# Tuning a minibinder against a DUF3077 domain-containing protein

The target is a DUF3077 domain-containing protein, possibly just one domain of it. The site is a mostly helical surface rich in leucine, isoleucine and alanine, with polar residues scattered among them.

Target sequence: MSKIVPDPPFPIFVAHEDLSFEDAIASISSLLRCAATTATETAEGLKGAQRDMACSTAHLIDMARTLADRALDCLQPNPTNAP

Starting 81-residue minibinder: DEKKEEKLAAKILKKLQEIAEKLFEQLEKVGNGPIGKIVDSLKKMLHKSPSKDAKSSLIQAAIILVPLTLILNFILVSSNQ

Computed backbone of the complex, before any changes:
């Protein structure tokens, strides 16, 4: 029997309750990577203080992405292709 | 295990919140009245988040960071014009 009641507004993470913790962290790492890339691209088109602000933003976001990636490594029992 | 996951989530969440606070500060320095209202709304969303568990809080913080970054990028490009 189909329901007519509409789902909640389209939050990007409506299905996140079915996500594993690892998958959630991987998604966050991907979002942070996109944000850092955007800030880096923005900085390339800027000069002076505005460029410094955009670069700082990219660096801060990439540090958070690195932390998320390290968390993924800590959660995986068998890292493949680890040097 | 779940305790390790909660510790890692809390560390990442704290870092995301620190980044968001620094972005808010930069936006306040370079922004204007309309942008200030958007920043205030995002601040309230970030601090208003009910933390049922670490995963939900972490995802919400990351979602808020994306528009903050986009807004800052727009302001910086516009200011450099």
């Amino acid at each position: 029997m189909s329901k007519i009641v509409p789902d909640p507004p389209f939050p990007i993470f409506v299905a996140h309750e079915d996500l594993s913790f690892e998958d959630a962290i991987a998604s966050i790492s991907s979002l942070l990577r996109c944000a850092a890339t955007t800030a880096t691209e923005t900085a390339e088109g800027l000069k002076g203080a505005q460029r410094d602000m955009a670069c700082s933003t990219a660096h801060l976001i990439d540090m958070a992405r690195t932390l998320a990636d390290r968390a993924l490594d800590c959660l995986q029992p068998n890292p493949t292709n680890a040097p | 295990d779940e305790k390790k996951e909660e510790k890692l989530a809390a560390k990442i969440l704290k870092k995301l919140q620190e980044i968001a606070e620094k972005l808010f500060e930069q936006l306040e320095k370079v922004g204007n009245g309309p942008i200030g209202k958007i920043v205030d709304s995002l601040k309230k969303m970030l601090h208003k988040s009910p933390s049922k568990d670490a995963k939900s809080s972490l995802i919400q913080a990351a979602i808020i960071l994306v528009p903050l970054t986009l807004i800052l990028n727009f302001i910086l490009v516009s200011s450099n014009q």

All structures and binding changes here are computed, not measured. The binder meets the target through its first and third helices, and "position" always refers to the binder.

## Candidate 1

We start with E to K at position 5, V to I at 66 and L to V at 70. E5 rests on target F21, while V66 and L70 graze target L31 and T38, respectively. Predicted affinity roughly matches the starting design, which we keep.

K5 gains a salt bridge to target E22 and I66 sits more firmly on L31, but a hydrogen bond to target T42 disappears elsewhere. Gains and losses may cancel.

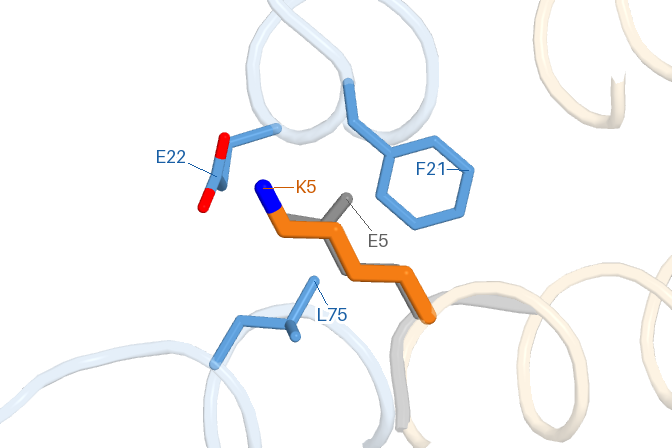
E to K at position 5 near target F21, E22 and L75, with the old side chain gray, the new one orange and target residues blue. These views use one predicted model apiece and draw its polar contacts as dashes; a bond that most other predictions lack is treated as absent in the text.

## Candidate 2

Next come L to Y at position 58 and I to T at 59, which touch target I28 and H16, respectively. If we introduce both, we see much looser predicted binding.

No reliable bound structure emerges. Tyrosine's bulk or threonine's polarity could be responsible.

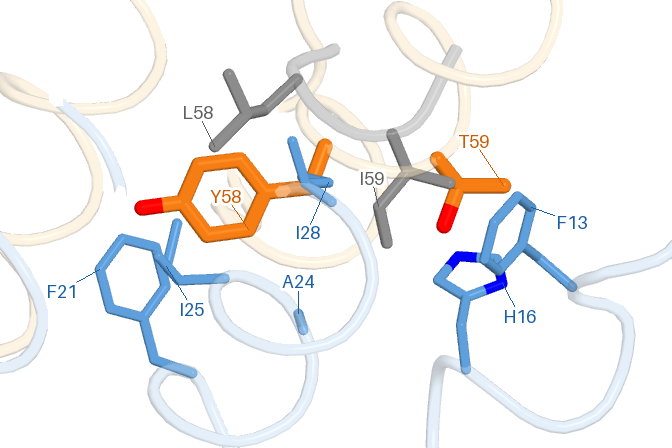
L58Y and I59T overlaid on the earlier pose, near target H16, F21 and I28.

## Candidate 3

This one changes I to M at position 12 and N to L at 73. Binder I12 lies against target L67 and A68, and N73 hydrogen-bonds to target T42. With these changes, affinity is expected to increase, making this the best design so far.

M12 touches target L67 and A71, while L73 spreads across target T38, A39, T42 and A54. Leucine plausibly suits that methyl-rich patch better than an amide, though M12 may share the credit.

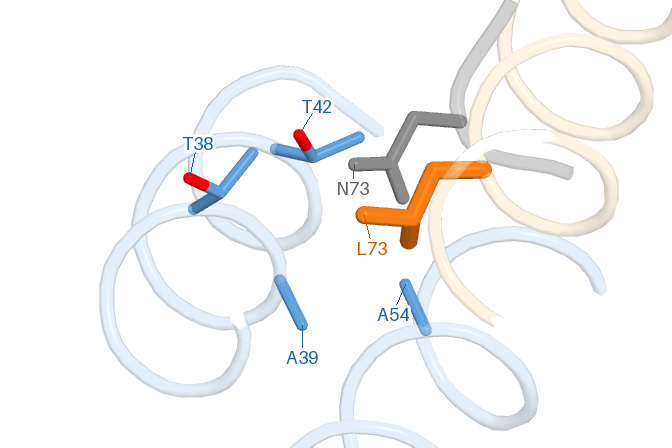
N73L among target T38, A39, T42 and A54.

## Candidate 4

Here we try E to A at position 5, L to Q at 73 and L to I at 76. E5 touches target L75, L73 covers the patch around target T42, and L76 meets target Q50, M53 and A54. Predicted affinity falls sharply relative to the best design so far.

The binder's placement is uncertain. Putting an amide back at 73 may cost nonpolar packing, but that change is not isolated.

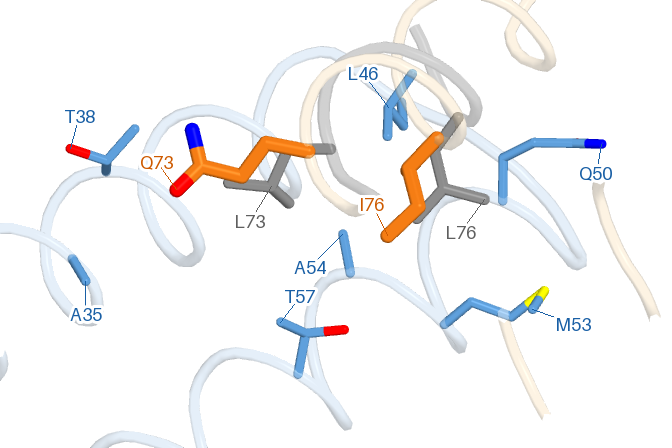
L73Q and L76I overlaid on the earlier pose, near target T38, Q50, M53 and A54.

## Candidate 5

Now take L to A at position 58 and L to I at 72. L58 brushes target F21 and I25, and L72 leans on target T57. If we make these swaps, modelled binding is far looser.

There is no dependable complex to inspect. Isoleucine branches close to the backbone and might fit awkwardly at 72, but that is a guess.

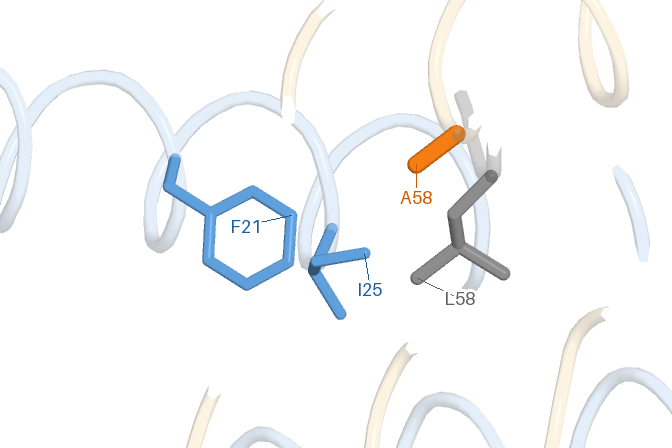
L58A overlaid on the earlier pose, near target F21 and I25.

## Candidate 6

The changes are V to I at position 66, which skims target L31 and L32, and L to N at 72, beside target T57. In this case, affinity is predicted to stay about level, and neither change is kept.

I66 settles against both target leucines, and N72 hydrogen-bonds to T57. A polar contact may therefore substitute for packing at 72.

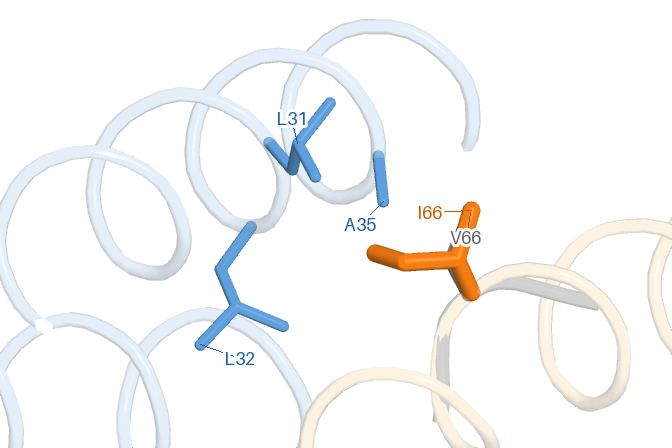
V66I beside target L31, L32 and A35.

## Candidate 7

This combines Q to N at position 26, K to R at 55 and L to Y at 76. Q26 hydrogen-bonds to target S56 and T57, K55 lies on target F21, and L76 sits by target A54. Computed affinity drops far below the best design so far.

No trustworthy arrangement is found. Asparagine may be too short for those hydrogen bonds, or tyrosine too large for its space.

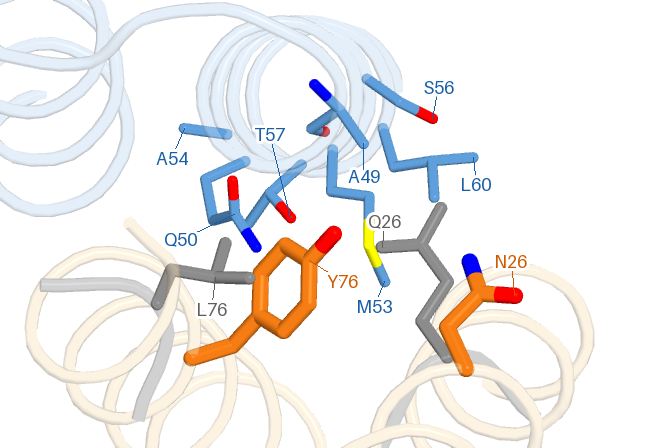
L76Y and Q26N overlaid on the earlier pose, near target M53, A54, S56 and T57.

## Candidate 8

Consider K to E at position 55 and L to M at 72, which contact target F21 and T57, respectively. If we introduce them, we should expect much looser binding.

The bound geometry is unresolved. Glutamate might be repelled by nearby target E17 and D18, although methionine could also contribute.

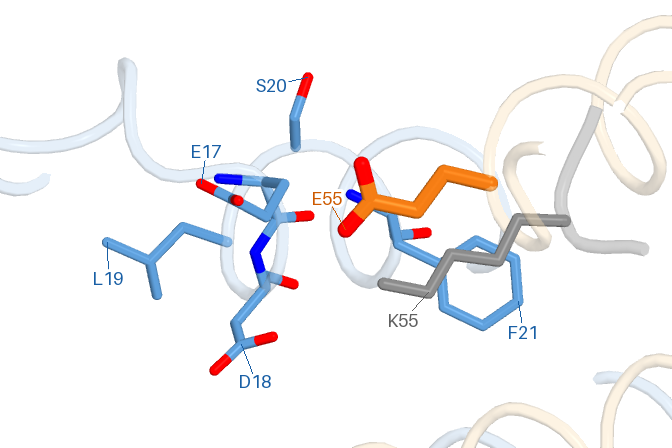
K55E overlaid on the earlier pose, near target E17, D18 and F21.

## Candidate 9

We change I to T at position 19 and L to I at both 65 and 72. I19 nestles against target L60, M63 and A64, L65 grazes target L32, I61 and A64, and L72 meets target T57. With this set, affinity is predicted to decrease steeply.

New contacts cannot be assigned reliably. A hydroxyl in the greasy surroundings of 19 is one suspect, and isoleucine at 72 is again another.

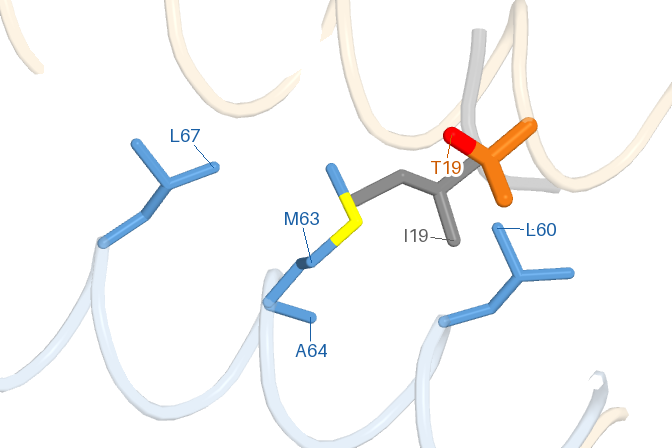
I19T overlaid on the earlier pose, near target L60, M63 and A64.

## Candidate 10

Next are K to R at position 15, K to V at 55 and L to M at 58. K15 touches target L67, and the other two lie by target F21. Predicted affinity is greatly reduced against the best design so far.

Without a credible complex, contacts cannot explain the result.

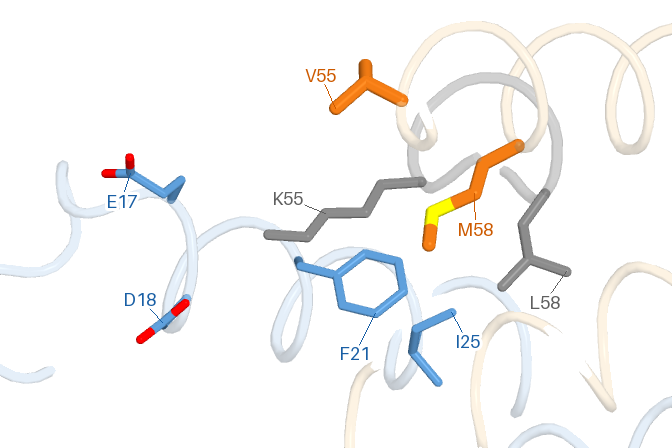
L58M and K55V overlaid on the earlier pose, near target D18, F21 and I25.

## Candidate 11

This candidate has P to A at position 67, S to Q at 79 and N to D at 80. P67 has no stable target contact, S79 brushes target Q50, and N80 rests on target L46. If we introduce all three, we see tighter predicted binding, so they carry forward.

Q79 now lies against target Q50, and D80 keeps L46. A67 still has no steady partner, but removing a mid-helix proline may stabilize the third helix.

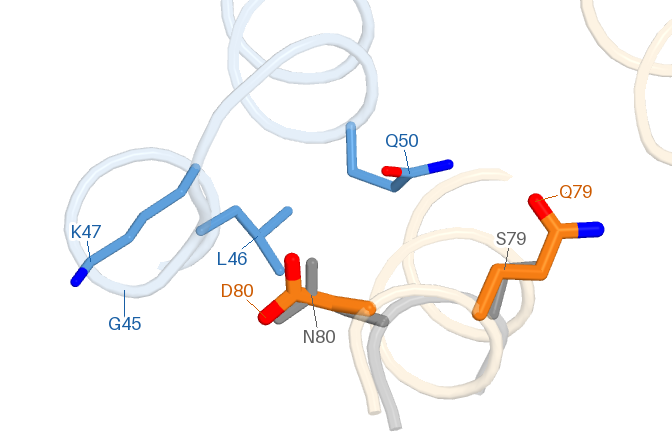
N80D and S79Q near target L46, K47 and Q50.

## Candidate 12

Here we have E to P at position 2, L to A at 58, F to P at 74 and V to I at 77. L58 touches target F21 and V77 skims target T42 and L46, while the others lack steady contacts. Given these changes, affinity is expected to rise, and this becomes the best design so far.

I77 sits against target T42, and binder I59 picks up target F21 and A24, which may account for the gain. Neither proline nor A58 engages the target. Accepting A58 here casts more suspicion on isoleucine at 72 in candidate 5.

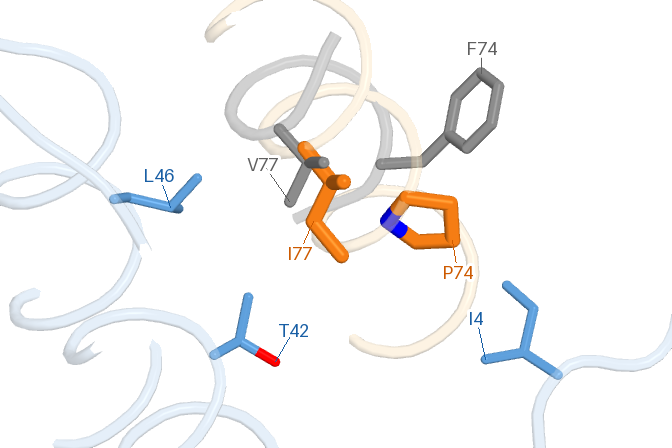
V77I and F74P near target I4, T42 and L46.

## Candidate 13

Now try I to V at position 19, M to Q at 45 and I to S at 75. Only I19 consistently touches the target, at L60, M63 and A64. Modelled affinity is far lower than for the best design so far.

V19 retains only target L60, and neighboring binder L16 and L23 also lose contacts. The shorter side chain probably leaves this stretch underfilled.

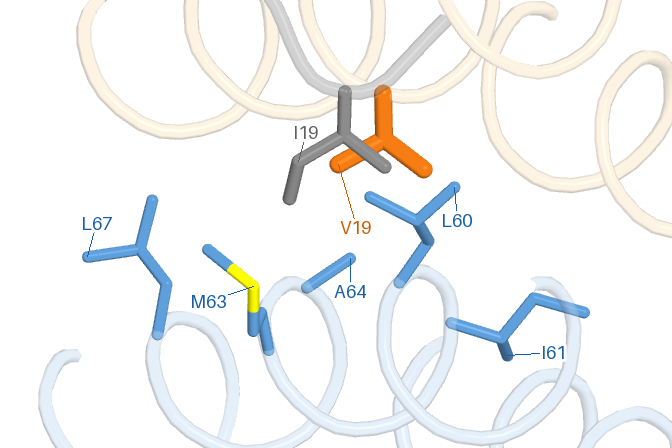
I19V near target L60, M63 and A64.

## Candidate 14

The changes are K to L at position 4, N to D at 32 and I to K at 63. K4 hydrogen-bonds to the backbone of target C74, and the others have no regular partner. If we make them, predicted binding loosens greatly.

L4 touches target L75 but gives up the hydrogen bond, while K63 just reaches target F13. The lost bond may matter, as may the new charges.

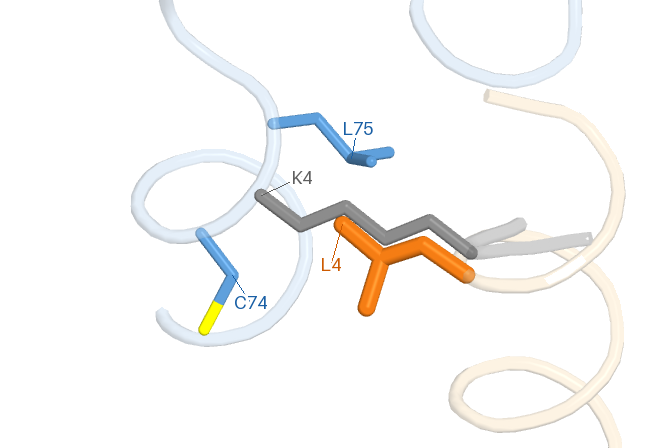
K4L beside target C74 and L75.

## Candidate 15

This one takes Q to L at position 26, L to T at 73 and P to Y at 74. Q26 bonds to target S56 and T57, L73 covers the methyl-rich patch, and P74 has no steady contact. In that event, affinity is predicted to decrease.

L26 loses the hydrogen bonds, T73 keeps only target A39 and T42, and Y74 adds no lasting contact. Either loss could explain the decline.

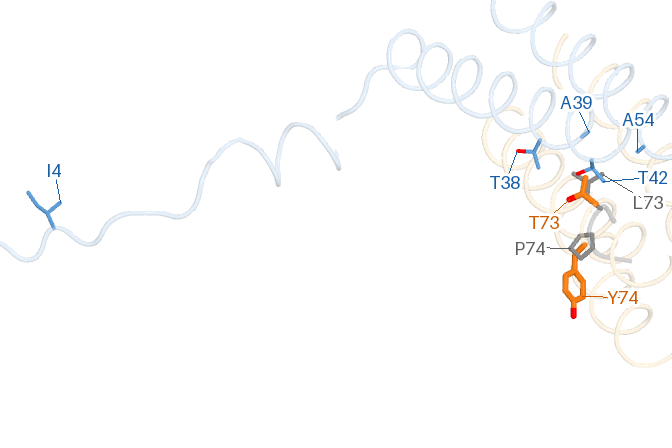
L73T and P74Y near target T38, A39, T42 and A54.

## Candidate 16

We combine K to W at position 15, K to M at 55 and L to T at 73. These touch target L67, F21 and the patch around T42, respectively. Computed affinity is much weaker than for the best design so far.

W15 keeps target L67 and M55 adds target A24 and I25, but T73 holds only T42. Poorer packing at 73 is a likely contributor, and removing the lysines may also hurt.

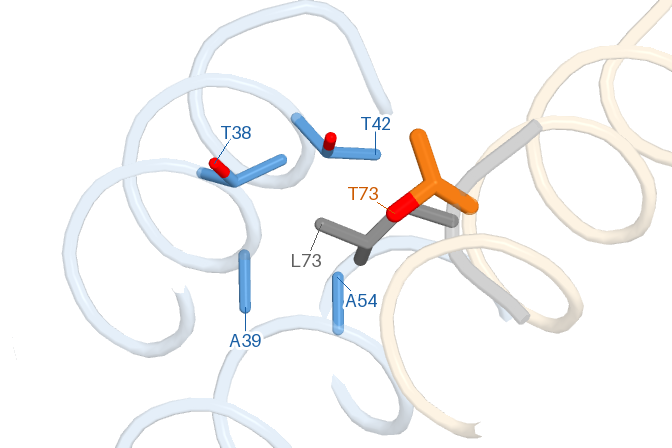
L73T near target T38, A39, T42 and A54.

## Candidate 17

Take Q to I at position 17, which has no stable target contact, and I to V at 19, which meets target L60, M63 and A64. If we introduce this pair, we see far looser predicted binding.

V19 again reaches only target L60. Similar losses with different accompanying changes suggest that isoleucine's extra carbon matters.

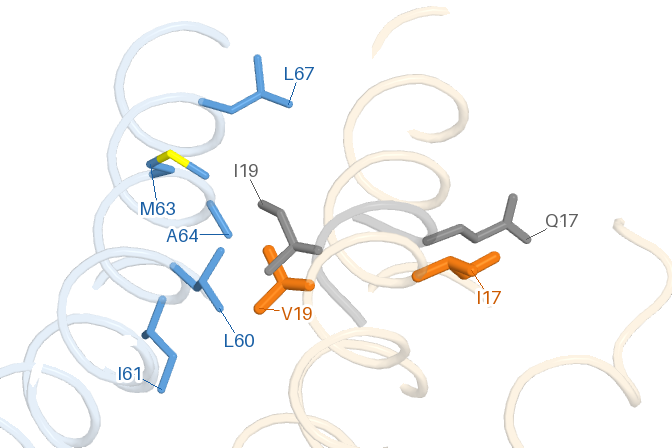
I19V and Q17I near target L60, M63 and A64.

## What this target wants

The best design overall is candidate 12, which includes the changes from candidates 3 and 11 and is predicted to bind far better than the start.

Final sequence: DPKKEEKLAAKMLKKLQEIAEKLFEQLEKVGNGPIGKIVDSLKKMLHKSPSKDAKSSAIQAAIILVALTLILLPILISQDQ

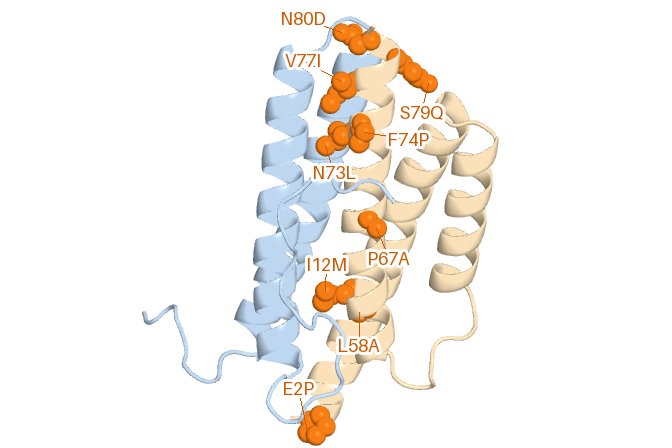
The final complex, with the target pale blue, the binder pale orange and side chains that differ from the start as orange spheres.

The predictions favor closely fitted aliphatic side chains, most clearly isoleucine at position 19 against target L60, M63 and A64, and leucine at 73 over target T38, A39, T42 and A54. Binder M12, I59, L76 and I77 extend that packing. Polar side chains suit places with a hydrogen-bond partner: binder Q26 with target S56 and T57, and binder K4 and D80 with the target backbone. Position 66 appears to accept valine or isoleucine, and 72 leucine or asparagine.

The predictions disfavor smaller or polar residues at 19 and 73, isoleucine at 72, and replacing binder K4, K15, Q26, K55 or L76. Because every candidate bundles several changes, these preferences are inferences, strongest where the same loss recurs.